Minibinder mutations against a Longimicrobium PIN domain nuclease

The target is the PIN domain nuclease of a toxin-antitoxin system from Longimicrobium.

Target sequence: MNRVLLDTHTFLWLTLEDGRLSSAARAMIDAEDTRALVSIVSLWEIGIKSGIGKLDLPDDFDSFVAAELRKRAIAILDLELAHVYRVHALPLHHRDPFDRMLVAQSLAEGIPVVGRDRELDAYGVDRRW

Starting binder sequence: MSEEEKEQAKRQYEWMERMFENMQRFRKELEEEGLIEEYKEFFDEFFKEFEEFKKAMEELLNQ

Backbone model:
Amino acid sequence: MNRVLLDTHTFLWLTLEDGRLSSAARAMIDAEDTRALVSIVSLWEIGIKSGIGKLDLPDDFDSFVAAELRKRAIAILDLELAHVYRVHALPLHHRDPFDRMLVAQSLAEGIPVVGRDRELDAYGVDRRW
Amino acid sequence: MSEEEKEQAKRQYEWMERMFENMQRFRKELEEEGLIEEYKEFFDEFFKEFEEFKKAMEELLNQ
């Protein structure tokens, strides 16, 4: 079973059925031997931004997350102290703590990231789009 | 704000607070290891986002 980690935008585009999700990314996520993961940190970012009115969801946050994770069989990648340790070793090219933690989780777990943002390549992640 | 909308906001607040508590626990463990200065900026950024959220939710729940 191959695991892939969705970055925050990829998760949103998938769950909101947004056309910005590439056909290649959709095919990777839907592959029969693949398990899609979303980071707990991405969900936290979504919860924060929806709560302050910077992100519109089609339902309340709790219901939206529960329904979409179940519907698509997406698992949550929890945050571990080992992931936090890894953040320190990252080059400082971005100030976004959510992106930096996602990269740290990807590198610590050895799983690729599905995401459009080429800026992540500077960290040496296996980014697929 | 309807009673259902208040309950939804409270559940979202509790969800965000659990993650905040986990981040505080990680910070405390790093402090005990003498490593906190190396991660301070990272934690400060996360906690800043949570404080903004907390303010917004308190305003919402007081309507």

All structures and binding effects described here are computed predictions, not measurements.

Mutant 1. Once E45Y is made, binding is expected to fall far below that of the parent, the best design so far. In the binder's second helix, E45 rests against target P97. Tyrosine keeps that contact but adds no other, and the neighbouring binder F46 loses target V41. The ring may disturb local packing, though so small a contact change hardly explains the size of the drop.

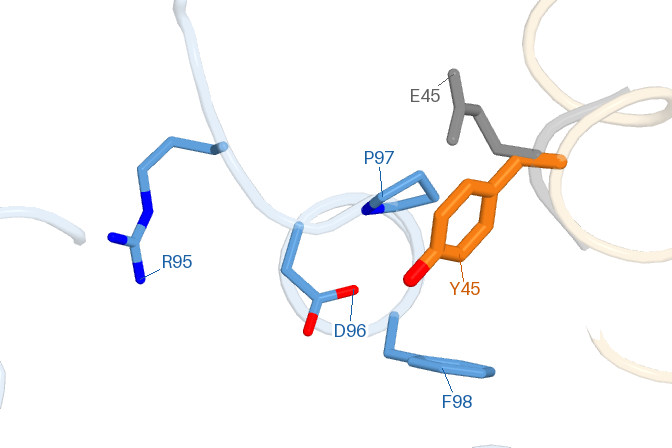
E45Y near target D96, P97 and F98, with the old side chain in gray, the new one in orange and target residues in blue. These views use one predicted model apiece and draw its polar contacts as dashes; only those that persist from model to model count as bonds in the text.

Mutant 2. With M16W in place, the binder is predicted to bind much worse. M16, in the first helix, packs against target W44, G47, I48 and F61, and its backbone hydrogen-bonds to W44. The mutant has no reliable modelled pose. A flexible methionine probably fits this hydrophobic patch in a way that a broad, rigid indole cannot.

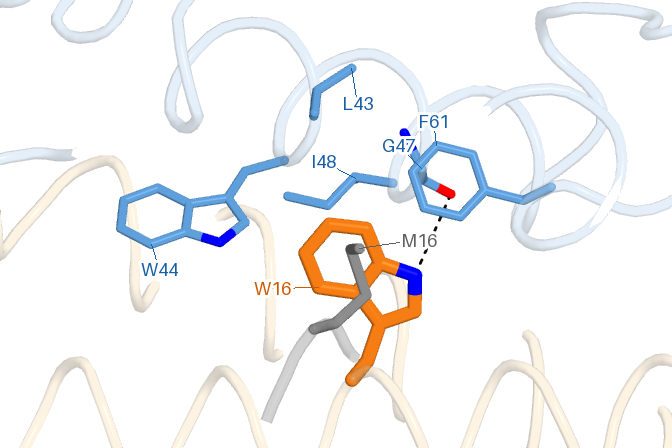
M16W among target L43, W44, G47, I48 and F61.

Mutant 3. Introduce R11K and the result is a predicted decline in binding. R11, in the first helix, forms salt bridges with target D60 and D62, whereas lysine only grazes D62. Elsewhere, binder F53 gains target I52 and binder F46 loses target V41. Charge alone seems insufficient here, perhaps because arginine's longer reach and broad guanidinium group are needed to span the aspartates.

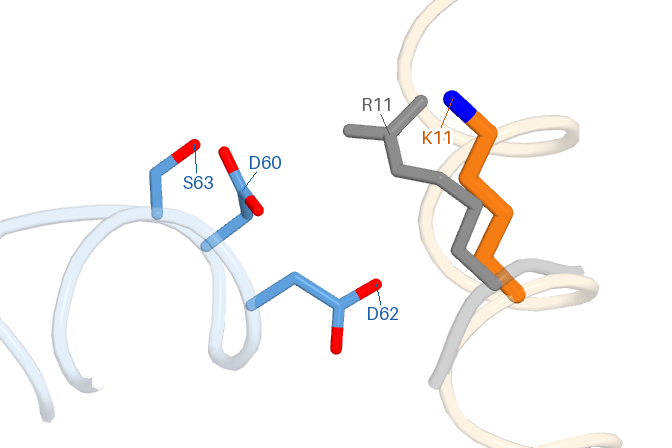
R11K beside target D60, D62 and S63.

Mutant 4. The E49D variant outperforms the parent in predicted binding. This second-helix residue trades its contact with target F98 for one with target I52, while binder W15 loses target W44 and binder A56 loses target I52. These contacts do not explain the gain, although a shorter acid may be easier to accommodate beside so hydrophobic a surface. E49D is carried forward.

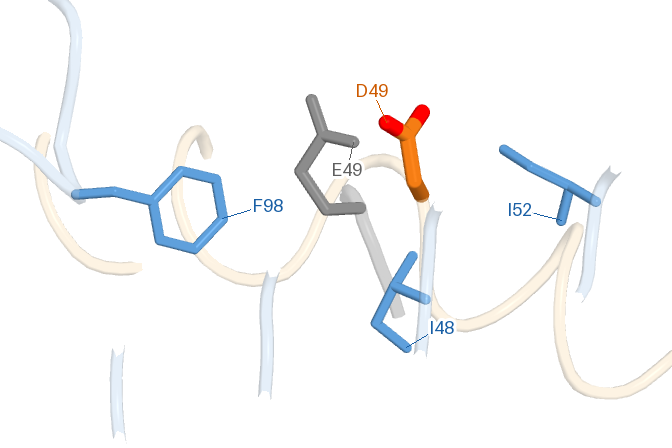
E49D with target I48, I52 and F98.

Mutant 5. When introduced into the new parent, D49M severely impairs predicted binding. The aspartate lies against target I52, and with methionine the complex cannot be modelled with confidence. A hydrophobic side chain might seem a natural partner for isoleucine, but the result suggests that this position needs shortness, negative charge or both.

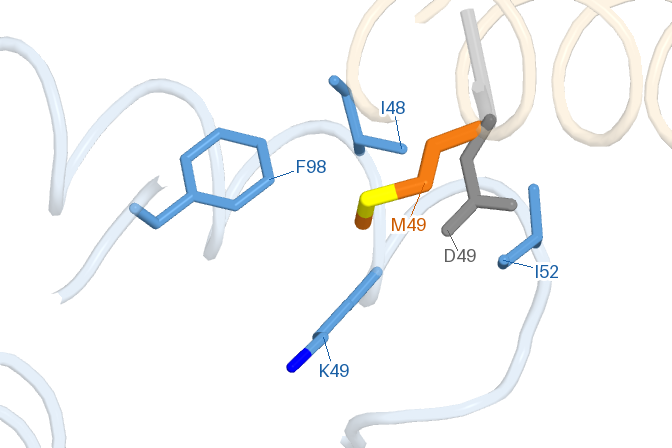
D49M near target I48, K49, I52 and F98.

Mutant 6. Once Y39L is made, binding is expected to stay about level with the parent. Y39, in the second helix, contacts target V84, Y85, V87 and H88 and hydrogen-bonds to the backbone of Y85. Leucine keeps V84 and V87 and picks up target M101. Binder L30 and L35 gain target V84, while binder Q8 loses its hydrogen bond to target D60. New hydrophobic packing plausibly offsets the losses, and the parent keeps Y39.

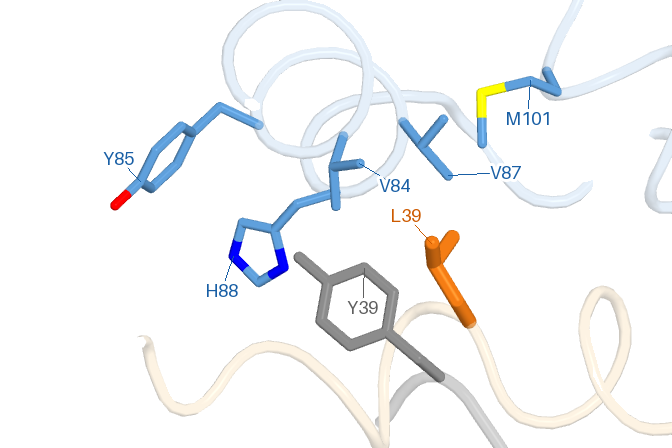
Y39L among target V84, Y85, V87, H88 and M101.

Mutant 7. With F53L in place, the binder is predicted to bind far worse. F53, late in the second helix, covers target I48 and G51, and the leucine mutant yields no dependable pose. Glycine leaves the surface of the target's helix exposed, and a flat aromatic ring probably covers that spot better than a smaller, branched side chain.

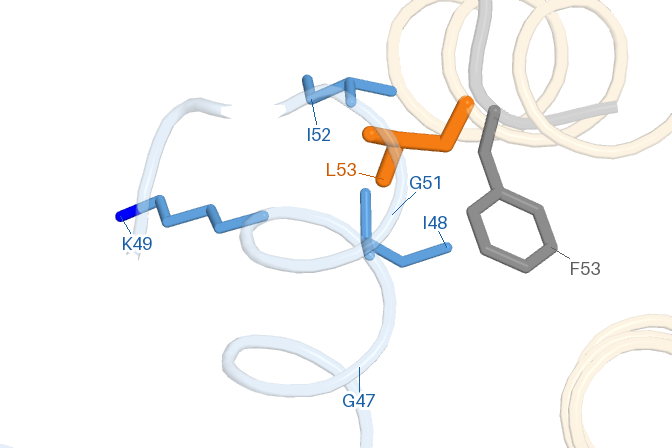
F53L, laid onto the parent's pose, with target G47, I48, G51 and I52.

Mutant 8. Introduce F50L and a steep decline in binding is predicted. Binder F50 sits about a helical turn before F53 and packs against target W44 and I48. With leucine, the binder's placement becomes uncertain. Hydrophobicity alone again appears inadequate, and the ring's size or its aromatic contact with W44 may be what matters.

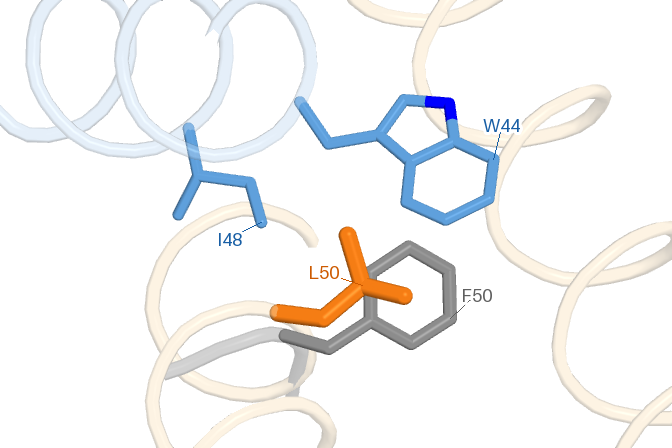
F50L beside target W44 and I48.

Mutant 9. The E52S variant roughly parallels the parent in predicted binding. Binder E52, in the second helix, leans on target I52, and the shorter serine only just reaches it. That contact and the glutamate's charge therefore seem to contribute little. The parent retains E52.

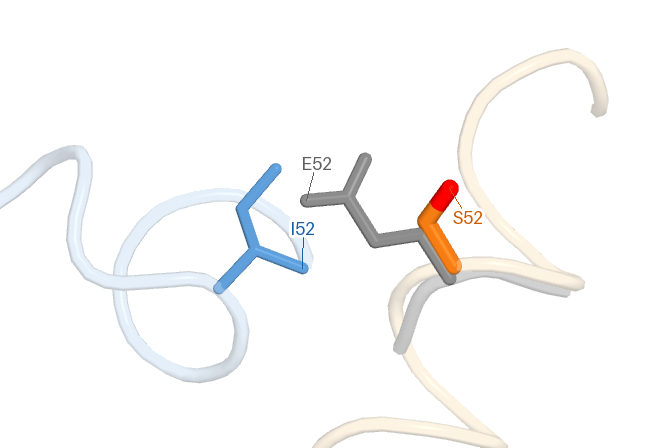
E52S next to target I52.

Mutant 10. When introduced into the parent, D49K greatly weakens predicted binding. In place of the aspartate's contact with target I52, there is no trustworthy pose at all. Lysine both lengthens the side chain and reverses its charge. Taken with the glutamate and methionine results, this points to a preference for a short acid, without settling whether length or charge matters more.

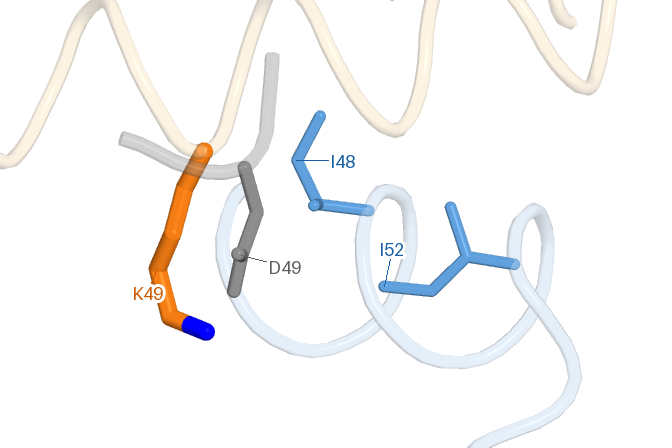
D49K, laid onto the parent's pose, with target I48 and I52.

Mutant 11. Once R11Q is made, binding is expected to decrease sharply. Neutral glutamine cannot reproduce the salt bridges to target D60 and D62, and no convincing complex emerges. Lysine cost less in an earlier parent, which suggests that positive charge does part of the work and arginine's geometry does the rest.

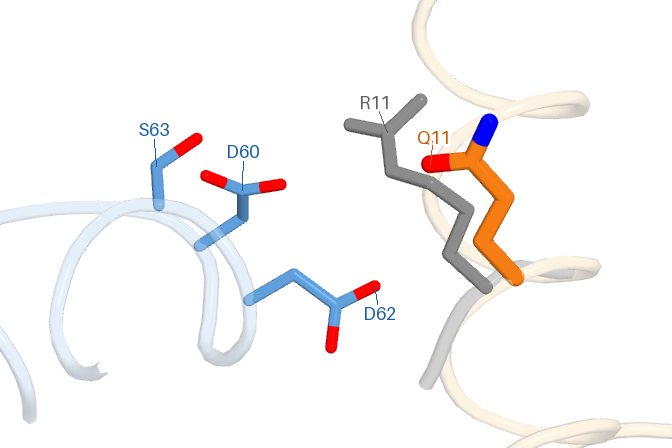
R11Q beside target D60, D62 and S63.

Mutant 12. With Q12H in place, the binder is predicted to bind better. Q12, in the first helix, hydrogen-bonds to target S50 and the backbone of G47, and touches F61. Histidine gives up the S50 bond but keeps the other contacts and also packs against G47. Binder W15 regains target W44, while binder M16 loses target F61. The imidazole may help by combining a hydrogen-bonding group with a flat packing surface. Q12H joins E49D in the parent.

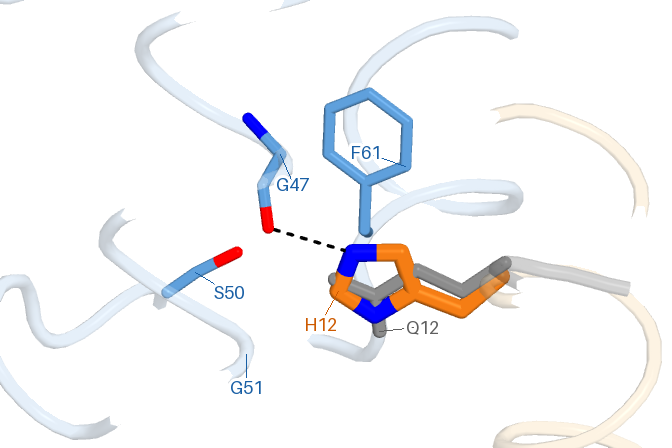
Q12H among target G47, S50, G51 and F61.

Mutant 13. Introduce E38T and essentially no shift in binding is predicted. E38, early in the second helix, packs against target H88 and makes a backbone hydrogen bond to it. Threonine keeps the packing without the bond, so neither that bond nor the charge appears important in this parent. E38 stays.

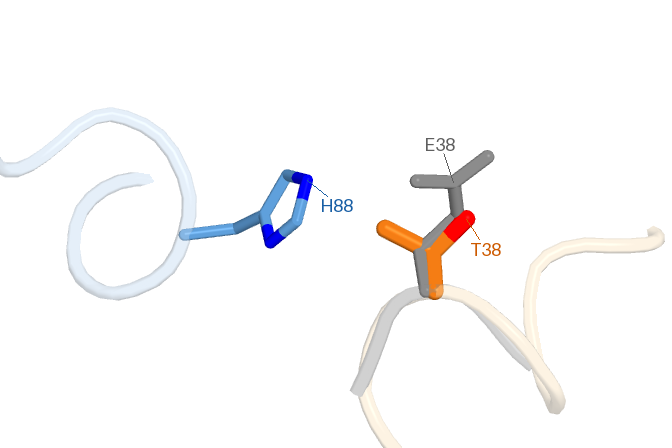
E38T next to target H88.

Mutant 14. The Y39F variant about matches the parent in predicted binding. Without the hydroxyl, the hydrogen bond to the target's Y85 backbone disappears. The ring keeps target V84, leaves Y85, V87 and H88, and reaches M101. Nearby, binder L30 moves from target Y85 to V84. As with leucine, the hydrogen bond looks dispensable when other hydrophobic packing is available. The mutation is not kept.

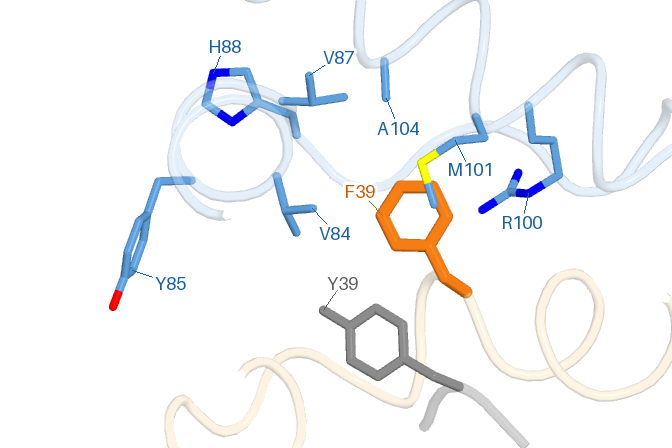
Y39F with target V84, Y85, V87, H88 and M101.

Mutant 15. When introduced into the parent, F20M impairs predicted binding. F20, in the first helix, packs against target W44, and methionine does too, so the contacts offer no clear explanation. A rigid aromatic ring may be the better partner for the indole, or it may better support the binder's own core.

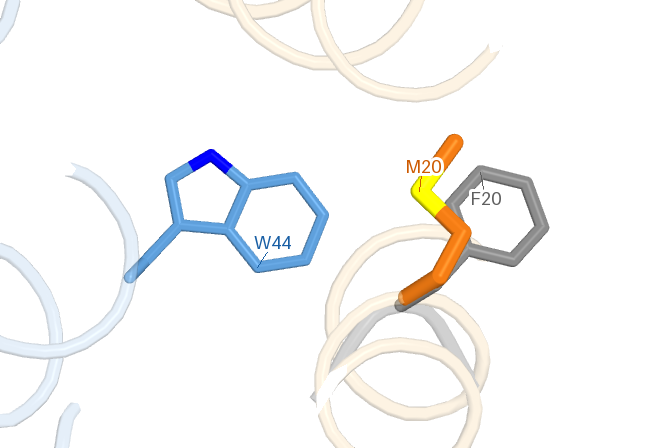
F20M against target W44.

Mutant 16. Once F20M+E29L is made, binding is expected to decrease relative to the parent. M20 now only brushes target W44, and L29, later in the first helix, has little of the glutamate's contact with target L81. Binder Y39 shifts its hydrogen bond from the backbone of target Y85 to that of V84, and binder E38 loses its bond to target H88. F20M is unfavorable alone, so E29L cannot be assigned the loss, but it offers no evident rescue.

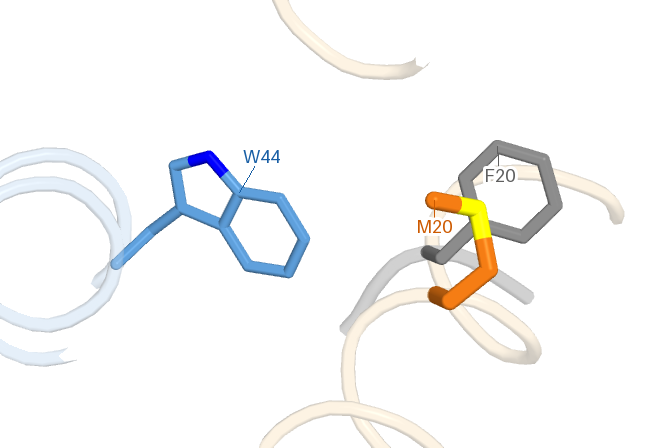
F20M, from F20M+E29L, beside target W44.

Mutant 17. With E52F in place, the binder is predicted to bind worse. The ring makes only marginal contact with target I52, less than the glutamate does. Binder L30 trades target Y85 for L81 and V84, and binder R11 and W15 lose packing on target D62 and W44, respectively. Since serine is tolerated, the weaker I52 contact is an unlikely cause. A bulky hydrophobe with little to bury itself against may be the problem.

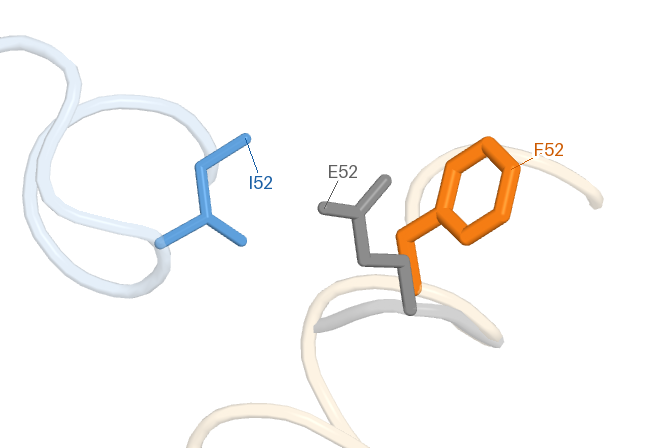
E52F next to target I52.

Mutant 18. Introduce Y39W+F46V and the result is a predicted improvement in binding. W39 keeps target V84 and V87, gives up Y85 and H88, and extends to R100, M101 and A104. Farther along the second helix, V46 retains target W44 and F98 but loses the phenylalanine's contacts with V41 and P97. In the first helix, W15 gains target D62 and V65 and loses I40. The larger indole may fill a hydrophobic patch while valine lets the helix settle, but neither mutation is tested alone, so the credit belongs to the pair. Both are kept.

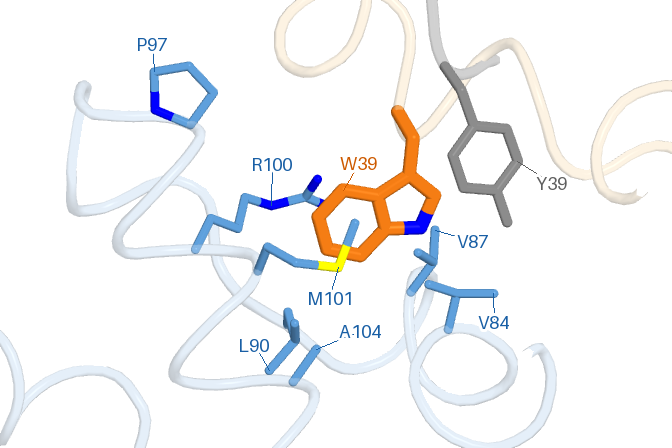
Y39W, from Y39W+F46V, among target V84, V87, R100, M101 and A104.

The best design overall carries Q12H+Y39W+F46V+E49D. It is predicted to bind far better than the starting binder, and its interface is modelled with confidence.

Final binder sequence: MSEEEKEQAKRHYEWMERMFENMQRFRKELEEEGLIEEWKEFFDEVFKDFEEFKKAMEELLNQ

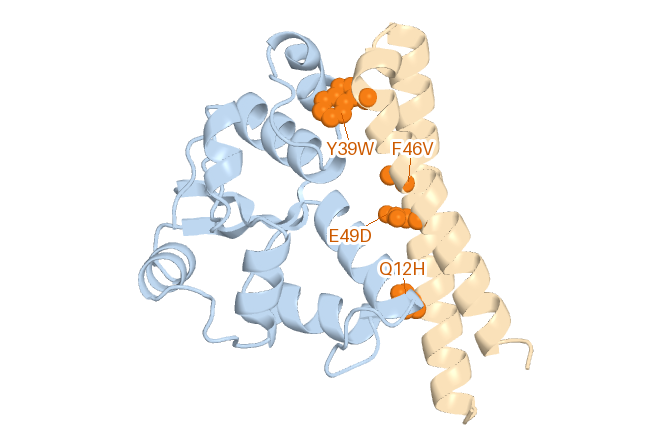
The whole final complex, with the target in pale blue, the binder in pale orange and the side chains that differ from the start as orange spheres.

The predictions favor a binder that closely covers the target's hydrophobic surface around W44, G47, I48, G51 and F61. On the binder, that means a flexible methionine at 16 and phenylalanines at 20, 50 and 53. Beside this core, they favor arginine at 11 to pair with target D60 and D62, and histidine at 12 to hydrogen-bond to the target's G47 backbone. Binder position 49 does best with a short acid, and in the final model D49 hydrogen-bonds to target W44 and packs against W44 and I48.

A second patch, around target V84, V87, M101 and A104, accepts several hydrophobic side chains at binder position 39, with the best prediction coming from W39 together with V46. Binder F26 and F42 also pack in this region, though neither is tested. Binder position 38 tolerates threonine and 52 tolerates serine, but E38 deserves a fresh check before it is changed, because it forms a salt bridge with target R100 in the final model.

The predictions argue against lysine or glutamine at binder position 11, tryptophan at 16, and replacing the rings at 20, 50 or 53 with the aliphatic side chains tried. They also disfavor methionine or lysine at 49, tyrosine at 45 and phenylalanine at 52.